The target was the small ribosomal subunit protein bS6: MSAFYECVLLLKSQLTDEESAATVSRFTNLIESKSGTVHHIQKMGRKRMAYELNKEKRAEYVVLYLELQNPSDIAELDRQARIDERVVKSMIVRKEKLNFPKSDSSQEESLSDQDDSAILEGDAH

The starting design was a 63-residue helical minibinder: PSLYDQMKELFSEENLPAVYEVFFLLEGRGLPPTLENIRAAAEELFPDDPSFMREFEEFLKRQ

Backbone model:
Amino acid sequence: MSAFYECVLLLKSQLTDEESAATVSRFTNLIESKSGTVHHIQKMGRKRMAYELNKEKRAEYVVLYLELQNPSDIAELDRQARIDERVVKSMIVRKEKLNFPKSDSSQEESLSDQDDSAILEGDAH
Amino acid sequence: PSLYDQMKELFSEENLPAVYEVFFLLEGRGLPPTLENIRAAAEELFPDDPSFMREFEEFLKRQ
């Protein structure tokens, strides 16, 4: 029985865009290596945090919306996120259904290629 | 739906990072994400953020 997750990653703000993309790819490759699917990647940009987290005052926020065919594999994703020096903080939330922003309802114009595997579904529960 | 889900549905994308910070704070303190704990964290982190607090008050009204 597959399971759905949201993985919130706070990345070091000093990473270049290339380094940030490589970090995200490491996690998406890990998910796919476990026969999982990354349904959407939400890149929210660099933000100042209200409090210092692991000696960082800014972070890049990225949310992965994913599905694992074997839910026990989430433990390795969690472990890898916790040990990665480029990840300031992470949180994994198990979901019964994925609900991610619909770019077509509010921002249809210029969002042509966020990633090659993006799937847009508008179902909120 | 969980309180996390309800907040993500209600809050604008501009304020979602603040929502994540609330949940990160609770996790770091070993506190469950109850309504009481979420409210306390939101008031601690964002007392002077009118945009966030307006949406947070709307969330509270729906509880």

The site was a stretch of the target's β-sheet and an adjoining loop. Target residues V8, L10, M44, Y61, V63, M91 and V93 formed a largely hydrophobic surface on the strands, and the loop supplied M49, A50 and Y51. The binder laid helix 2 across this surface, using L16, P17, Y20, E21, F23, F24 and L25. From helix 1, Y4 and K8 engaged target E6 and D5 paired with target K95, while L45 and F46 of helix 3 rested on the loop. All structures and binding effects described here were computed, not measured.

## Step 1: E13K, E21K and E27I

With E13K, E21K and E27I, the design scored far below the starting parent. No reliable pose emerged, so the new side chains could not be placed. Binder E13 and E27 had only grazed the target, whereas E21 had lain against target M49 and A50 and hydrogen-bonded to the A50 backbone. That made E21K the likeliest culprit, although three acidic residues left helix 2 at once.

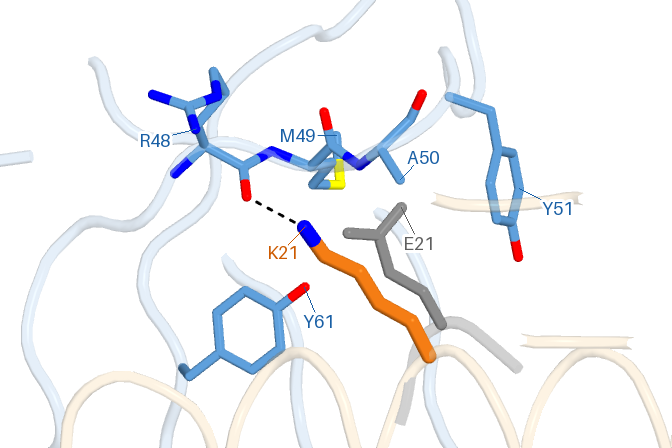
E21K is shown near target M49, A50 and Y61, with the old side chain gray, the new one orange and the target's residues blue. Only one of the repeated predictions is pictured each time, with dashes for its possible hydrogen bonds; the text counts only contacts that most of the models share.

## Step 2: E13R, L16M and E21L

Predicted affinity was far lower after E13R, L16M and E21L. Binder R13 reached target P101, but M16 only brushed target M44, where leucine had packed. L21 kept the contact with target M49 and lost A50. Leucine's side chain cannot accept a hydrogen bond, which again suggested a polar requirement at position 21 without isolating it.

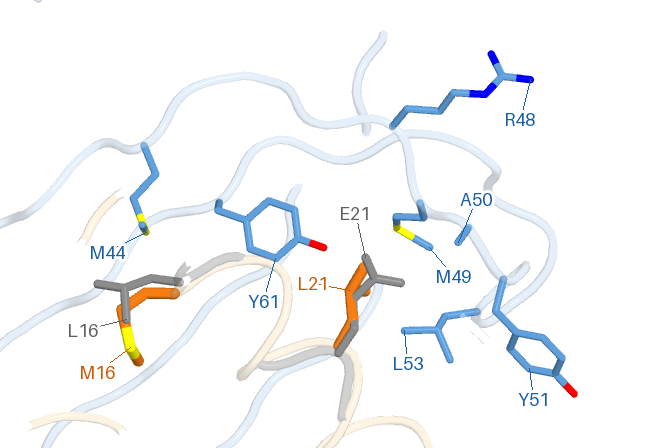
E21L and L16M are shown with target M44, M49, A50 and Y61.

## Step 3: P17I

On its own, P17I in helix 2 was predicted to be very harmful. Isoleucine touched the same target residues as proline: M44, K47 and Y61. Elsewhere, however, binder L25 lost its packing and backbone hydrogen bond to target Y51, and binder D5 came close to the like-charged target E6. Proline's compact, rigid ring may have helped seat the whole helix.

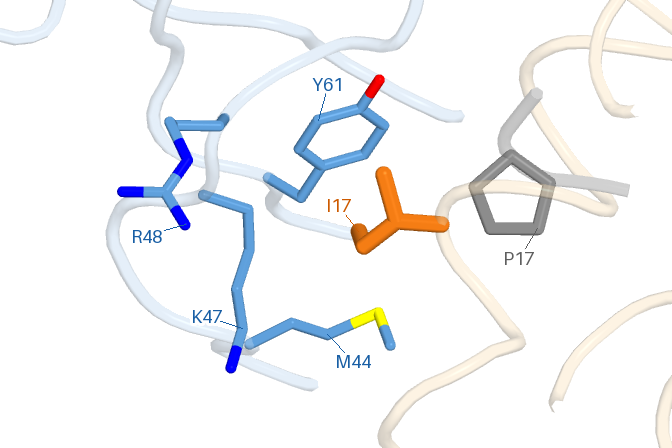
P17I is shown beside target M44, K47 and Y61.

## Step 4: P17W

The P17W variant came out behind the parent in the prediction. Tryptophan kept target K47 and Y61 but gave up M44. Binder E21 gained packing and a hydrogen bond with target Y61, while two hydrogen bonds to the target loop disappeared, from E21 to A50 and from L25 to Y51. The larger ring seemed to fit at the expense of the hold on that loop.

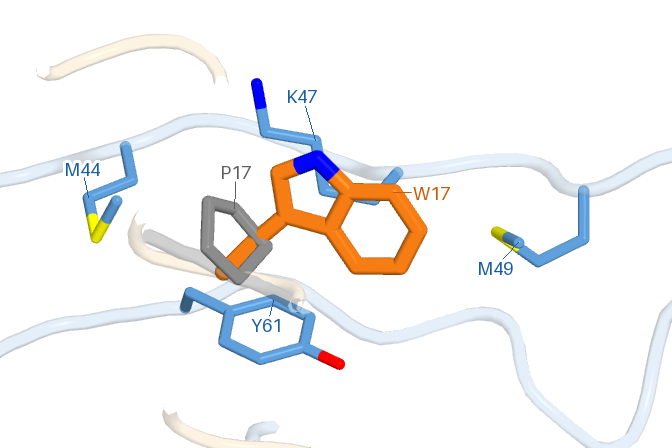
P17W is shown among target M44, K47, M49 and Y61.

## Step 5: Y4A

Y4A was expected to give a much weaker binder. In the parent, this helix 1 tyrosine hydrogen-bonded to target E6 and lay against target V93. Alanine has neither the hydroxyl nor the reach, and the complex could no longer be modelled with confidence. Y4 therefore looked like an anchor, though the edit did not separate its two roles.

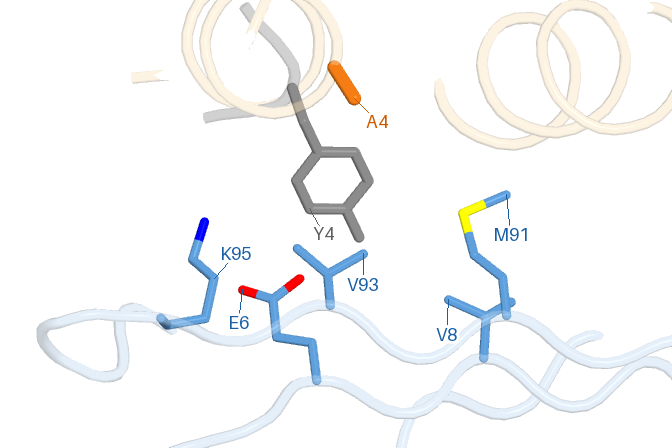
Y4A is shown with target E6, M91 and V93.

## Step 6: E13Y

E13Y scored above the parent and was carried forward. The glutamate, early in helix 2, had only skimmed target Q42, M44 and P101. Tyrosine packed against Q42 and M44 and hydrogen-bonded to both Q42 and the backbone of target K43. A ring tipped with a hydroxyl plausibly suited this mixed patch, covering the methionine while satisfying its polar neighbours.

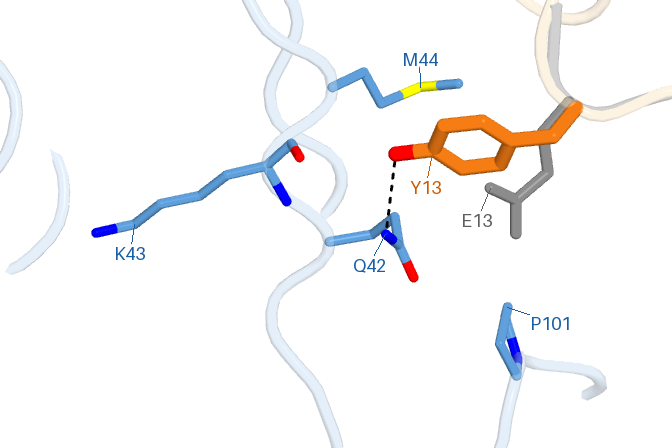
E13Y is shown next to target Q42, K43, M44 and P101.

## Step 7: Y4F and L25P

Together, Y4F and L25P lowered predicted affinity relative to the new parent. Binder F4 still rested on target E6 and V93 but lost the hydrogen bond to E6, although binder Y20 picked one up. P25 made little contact with target Y51, where leucine had packed, and a proline this far into a helix can distort it. Either edit could have accounted for the loss.

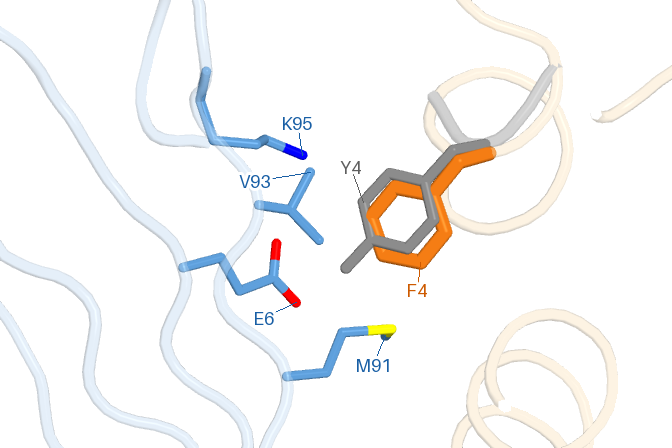
Y4F is shown near target E6 and V93, with the old binder laid onto the new pose.

## Step 8: E21V

The single edit E21V put the design far behind in the prediction. It yielded no trustworthy pose. Valine could not reproduce glutamate's hydrogen bond to the target A50 backbone, and its β-branched shape is also less favourable in a helix. With no accompanying edits, this step showed that position 21 mattered in its own right.

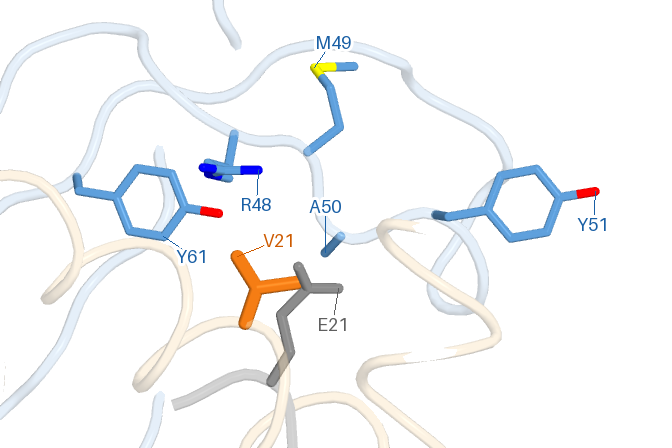
E21V is shown beside target M49, A50, Y51 and Y61.

## Step 9: S2T, L25F and P47K

The combination of S2T, L25F and P47K was predicted to be helpful, and all three joined E13Y in the parent. Binder positions 2 and 47 lay in loops and had no consistent target contact before or after. F25 packed against target Y51 as leucine had, and binder E21 gained a hydrogen bond to target Y61. Pairing two aromatic rings was an attractive explanation, but the loop edits could have contributed through the binder's own fold.

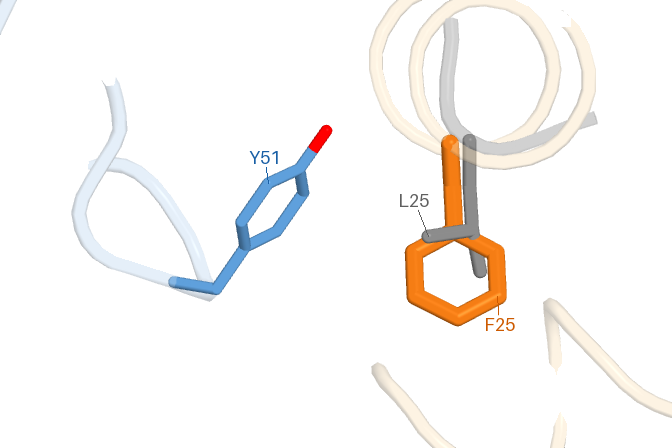
L25F is shown with target Y51.

## Step 10: P17V

With P17V, the design was expected to be a weaker binder than its parent. Valine retained the contacts with target M44, K47 and Y61, and binder L45 gained one with target A50. However, binder E21 lost its hydrogen bond to Y61, and Y4 its packing on target E6. As with isoleucine and tryptophan, replacing the proline appeared to disturb contacts beyond its own.

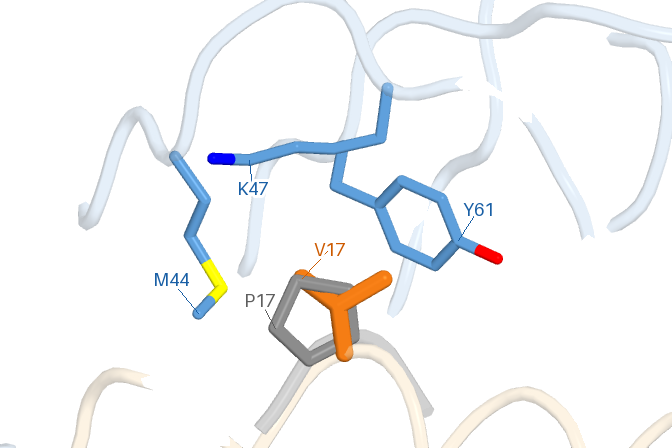
P17V is shown against target M44, K47 and Y61.

## Step 11: P17I and F24Y

P17I paired with F24Y scored far below the parent. I17 again kept proline's neighbours. Binder F24 had spanned target V8, L10, K89, S90 and M91, whereas tyrosine held only L10 and K89, adding a backbone hydrogen bond to target Y51. Its hydroxyl may have fitted poorly on that mostly nonpolar patch, but P17I had already been very costly alone, so the share due to F24Y was unclear.

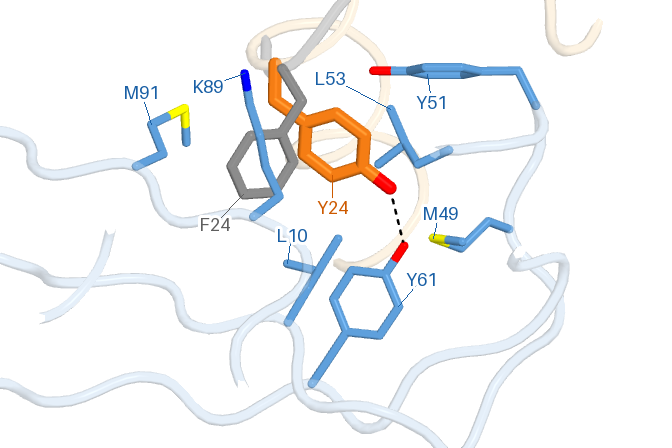
F24Y is shown among target L10, Y51, K89 and M91.

## Step 12: E21H and F24L

Predicted affinity fell with E21H and F24L. Histidine packed against target M49, A50 and Y61 and kept a hydrogen bond to Y61, but not the one to the A50 backbone. The smaller L24 no longer reached target V8 or S90, and binder Y20 lost contact with Y61. Each edit gave something up, and their effects could not be separated.

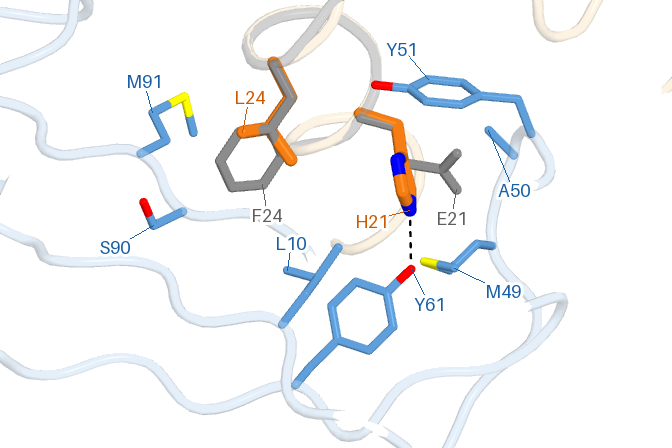
F24L and E21H are shown with target L10, A50, Y61 and M91, the old binder being laid onto the new pose.

## Step 13: Y4F and F46I

Y4F with F46I was predicted to be strongly harmful. Binder F4 lay against target M91 and V93 and no longer engaged E6, while I46 in helix 3 scarcely reached target A50, where phenylalanine had packed. Both designs carrying Y4F had now fallen behind, consistent with a role for the hydroxyl, though neither tested it alone.

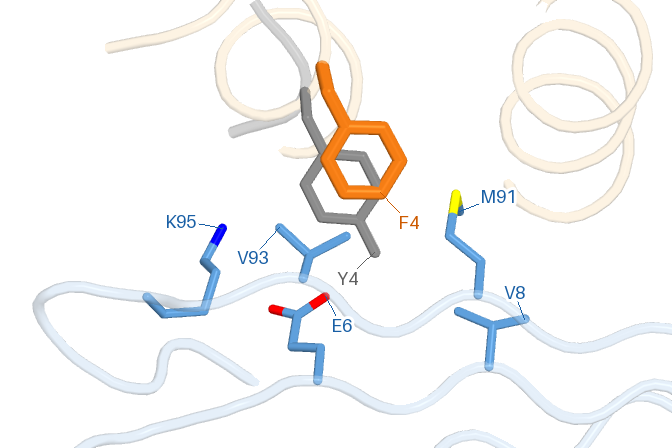
Y4F is shown beside target E6, M91 and V93.

## Step 14: A18G and F24M

A18G and F24M came out ahead in the prediction, and both were kept. Binder position 18 made no lasting target contact as either residue. M24 preserved all five of phenylalanine's partners, target V8, L10, K89, S90 and M91, which neither tyrosine nor leucine had done. Packing on target Y61 passed from binder Y20 to E21. Flexible methionine may have followed the sheet more closely, but the contacts did not clearly explain the gain or assign it to one edit.

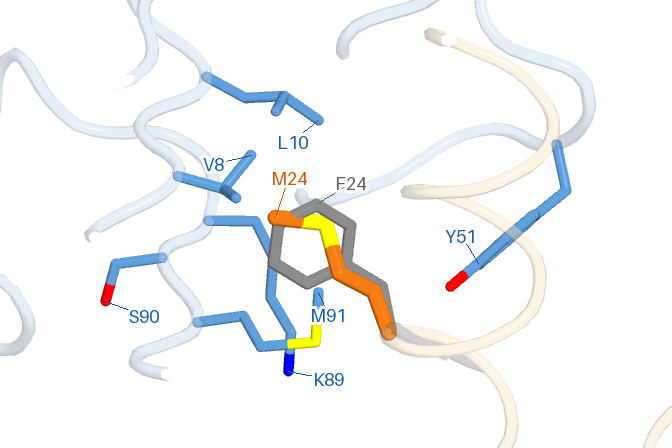
F24M is shown with target V8, L10, K89, S90 and M91.

## Step 15: E21D

Predicted affinity was higher with E21D, which passed into the parent. Aspartate gave up contact with target M49 but kept the packing on A50 and Y61 and the hydrogen bonds to both. Binder E27 also formed a salt bridge with target K89. The shorter acid may have let helix 2 settle more favourably, suggesting that the carboxylate mattered more here than the contact with M49.

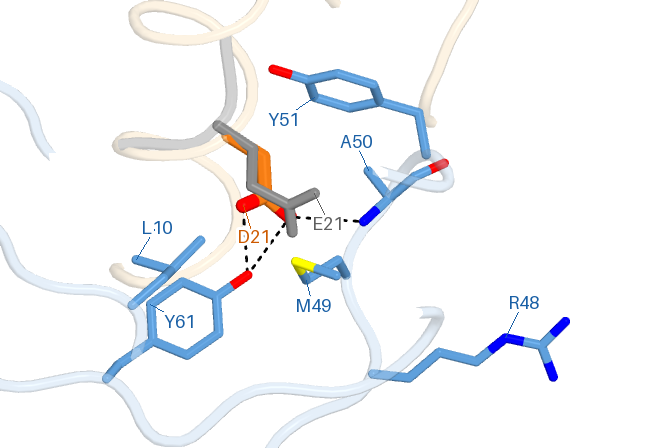
E21D is shown near target M49, A50, Y51 and Y61.

## Step 16: Y4V and Y13H

The design bearing Y4V and Y13H was expected to be a far weaker binder. V4 lost target E6 and V93 and merely grazed K95, and H13 kept none of tyrosine's hold on target Q42 and M44. Binder K8 and M24 also lost packing on target E6 and V8, respectively, and binder D5 approached the acidic E6. Shortening both tyrosines seemed to loosen the interface broadly.

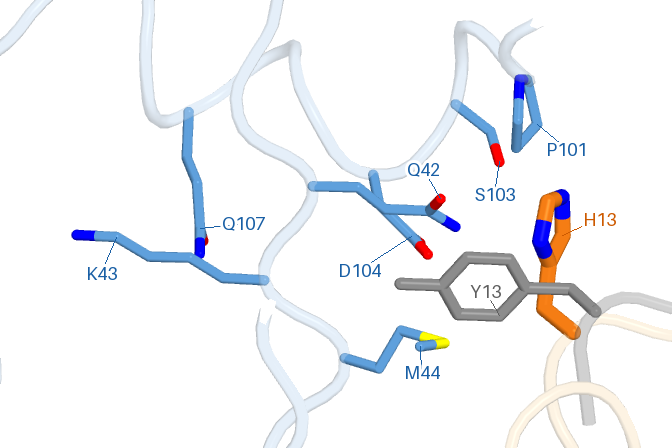
Y13H is shown with target Q42, K43, M44 and P101.

## Step 17: Y13E and D21A

Y13E and D21A together scored far below the parent. Back as glutamate, binder position 13 hardly met target Q42 and M44. A21 lost the hydrogen bonds to target A50 and Y61, and the salt bridge from binder E27 to target K89 went too. Earlier single edits had shown both positions to matter, so both probably contributed.

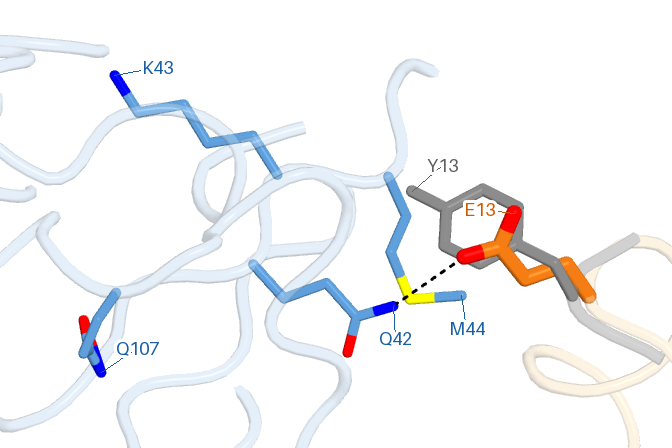
Y13E is shown next to target Q42, K43 and M44.

## The final design

The best design was the one from step 15: PTLYDQMKELFSYENLPGVYDVFMFLEGRGLPPTLENIRAAAEELFKDDPSFMREFEEFLKRQ

It carried S2T, E13Y, A18G, E21D, F24M, L25F and P47K. Its interface was modelled with confidence, and its predicted affinity was far higher than that of the starting design.

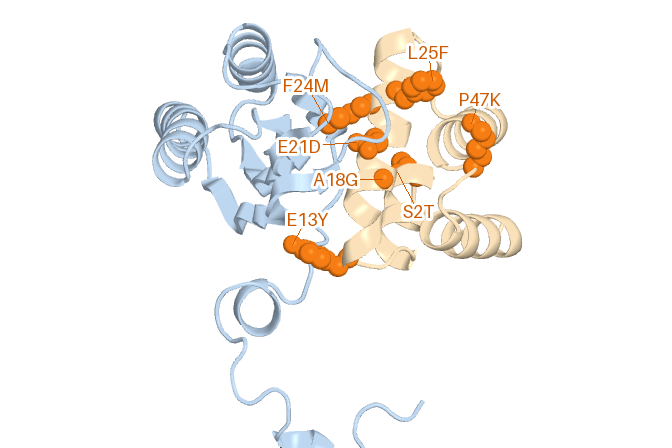
The final complex is shown with the target pale blue, the binder pale orange and the side chains that differ from the start as orange spheres.

## What this target wanted

The predictions favored a helix laid across the hydrophobic sheet and held by specific hydrogen bonds. At binder position 21 they preferred an acid, aspartate over glutamate, bonding to the target A50 backbone and Y61. They favored tyrosine at 13, for target Q42 and M44, and at 4, for target E6 and V93. Proline at 17 outscored all three replacements. Single edits supported each of these preferences.

Less directly, they favored a nonpolar side chain at 24 that reached from target V8 to M91, as methionine and phenylalanine did, and phenylalanine at 25 against target Y51. Binder D5, K8, L16, Y20, F23 and L45 also contacted the target but were never varied, and E27 and F46 were changed only alongside other positions.

The predictions argued against removing the carboxylate at 21, shrinking either anchoring tyrosine, or putting branched or bulky residues at 17. Added hydrophobic bulk was no substitute for a well-placed hydrogen bond, and an edit could keep all its local contacts yet still weaken the predicted interface elsewhere.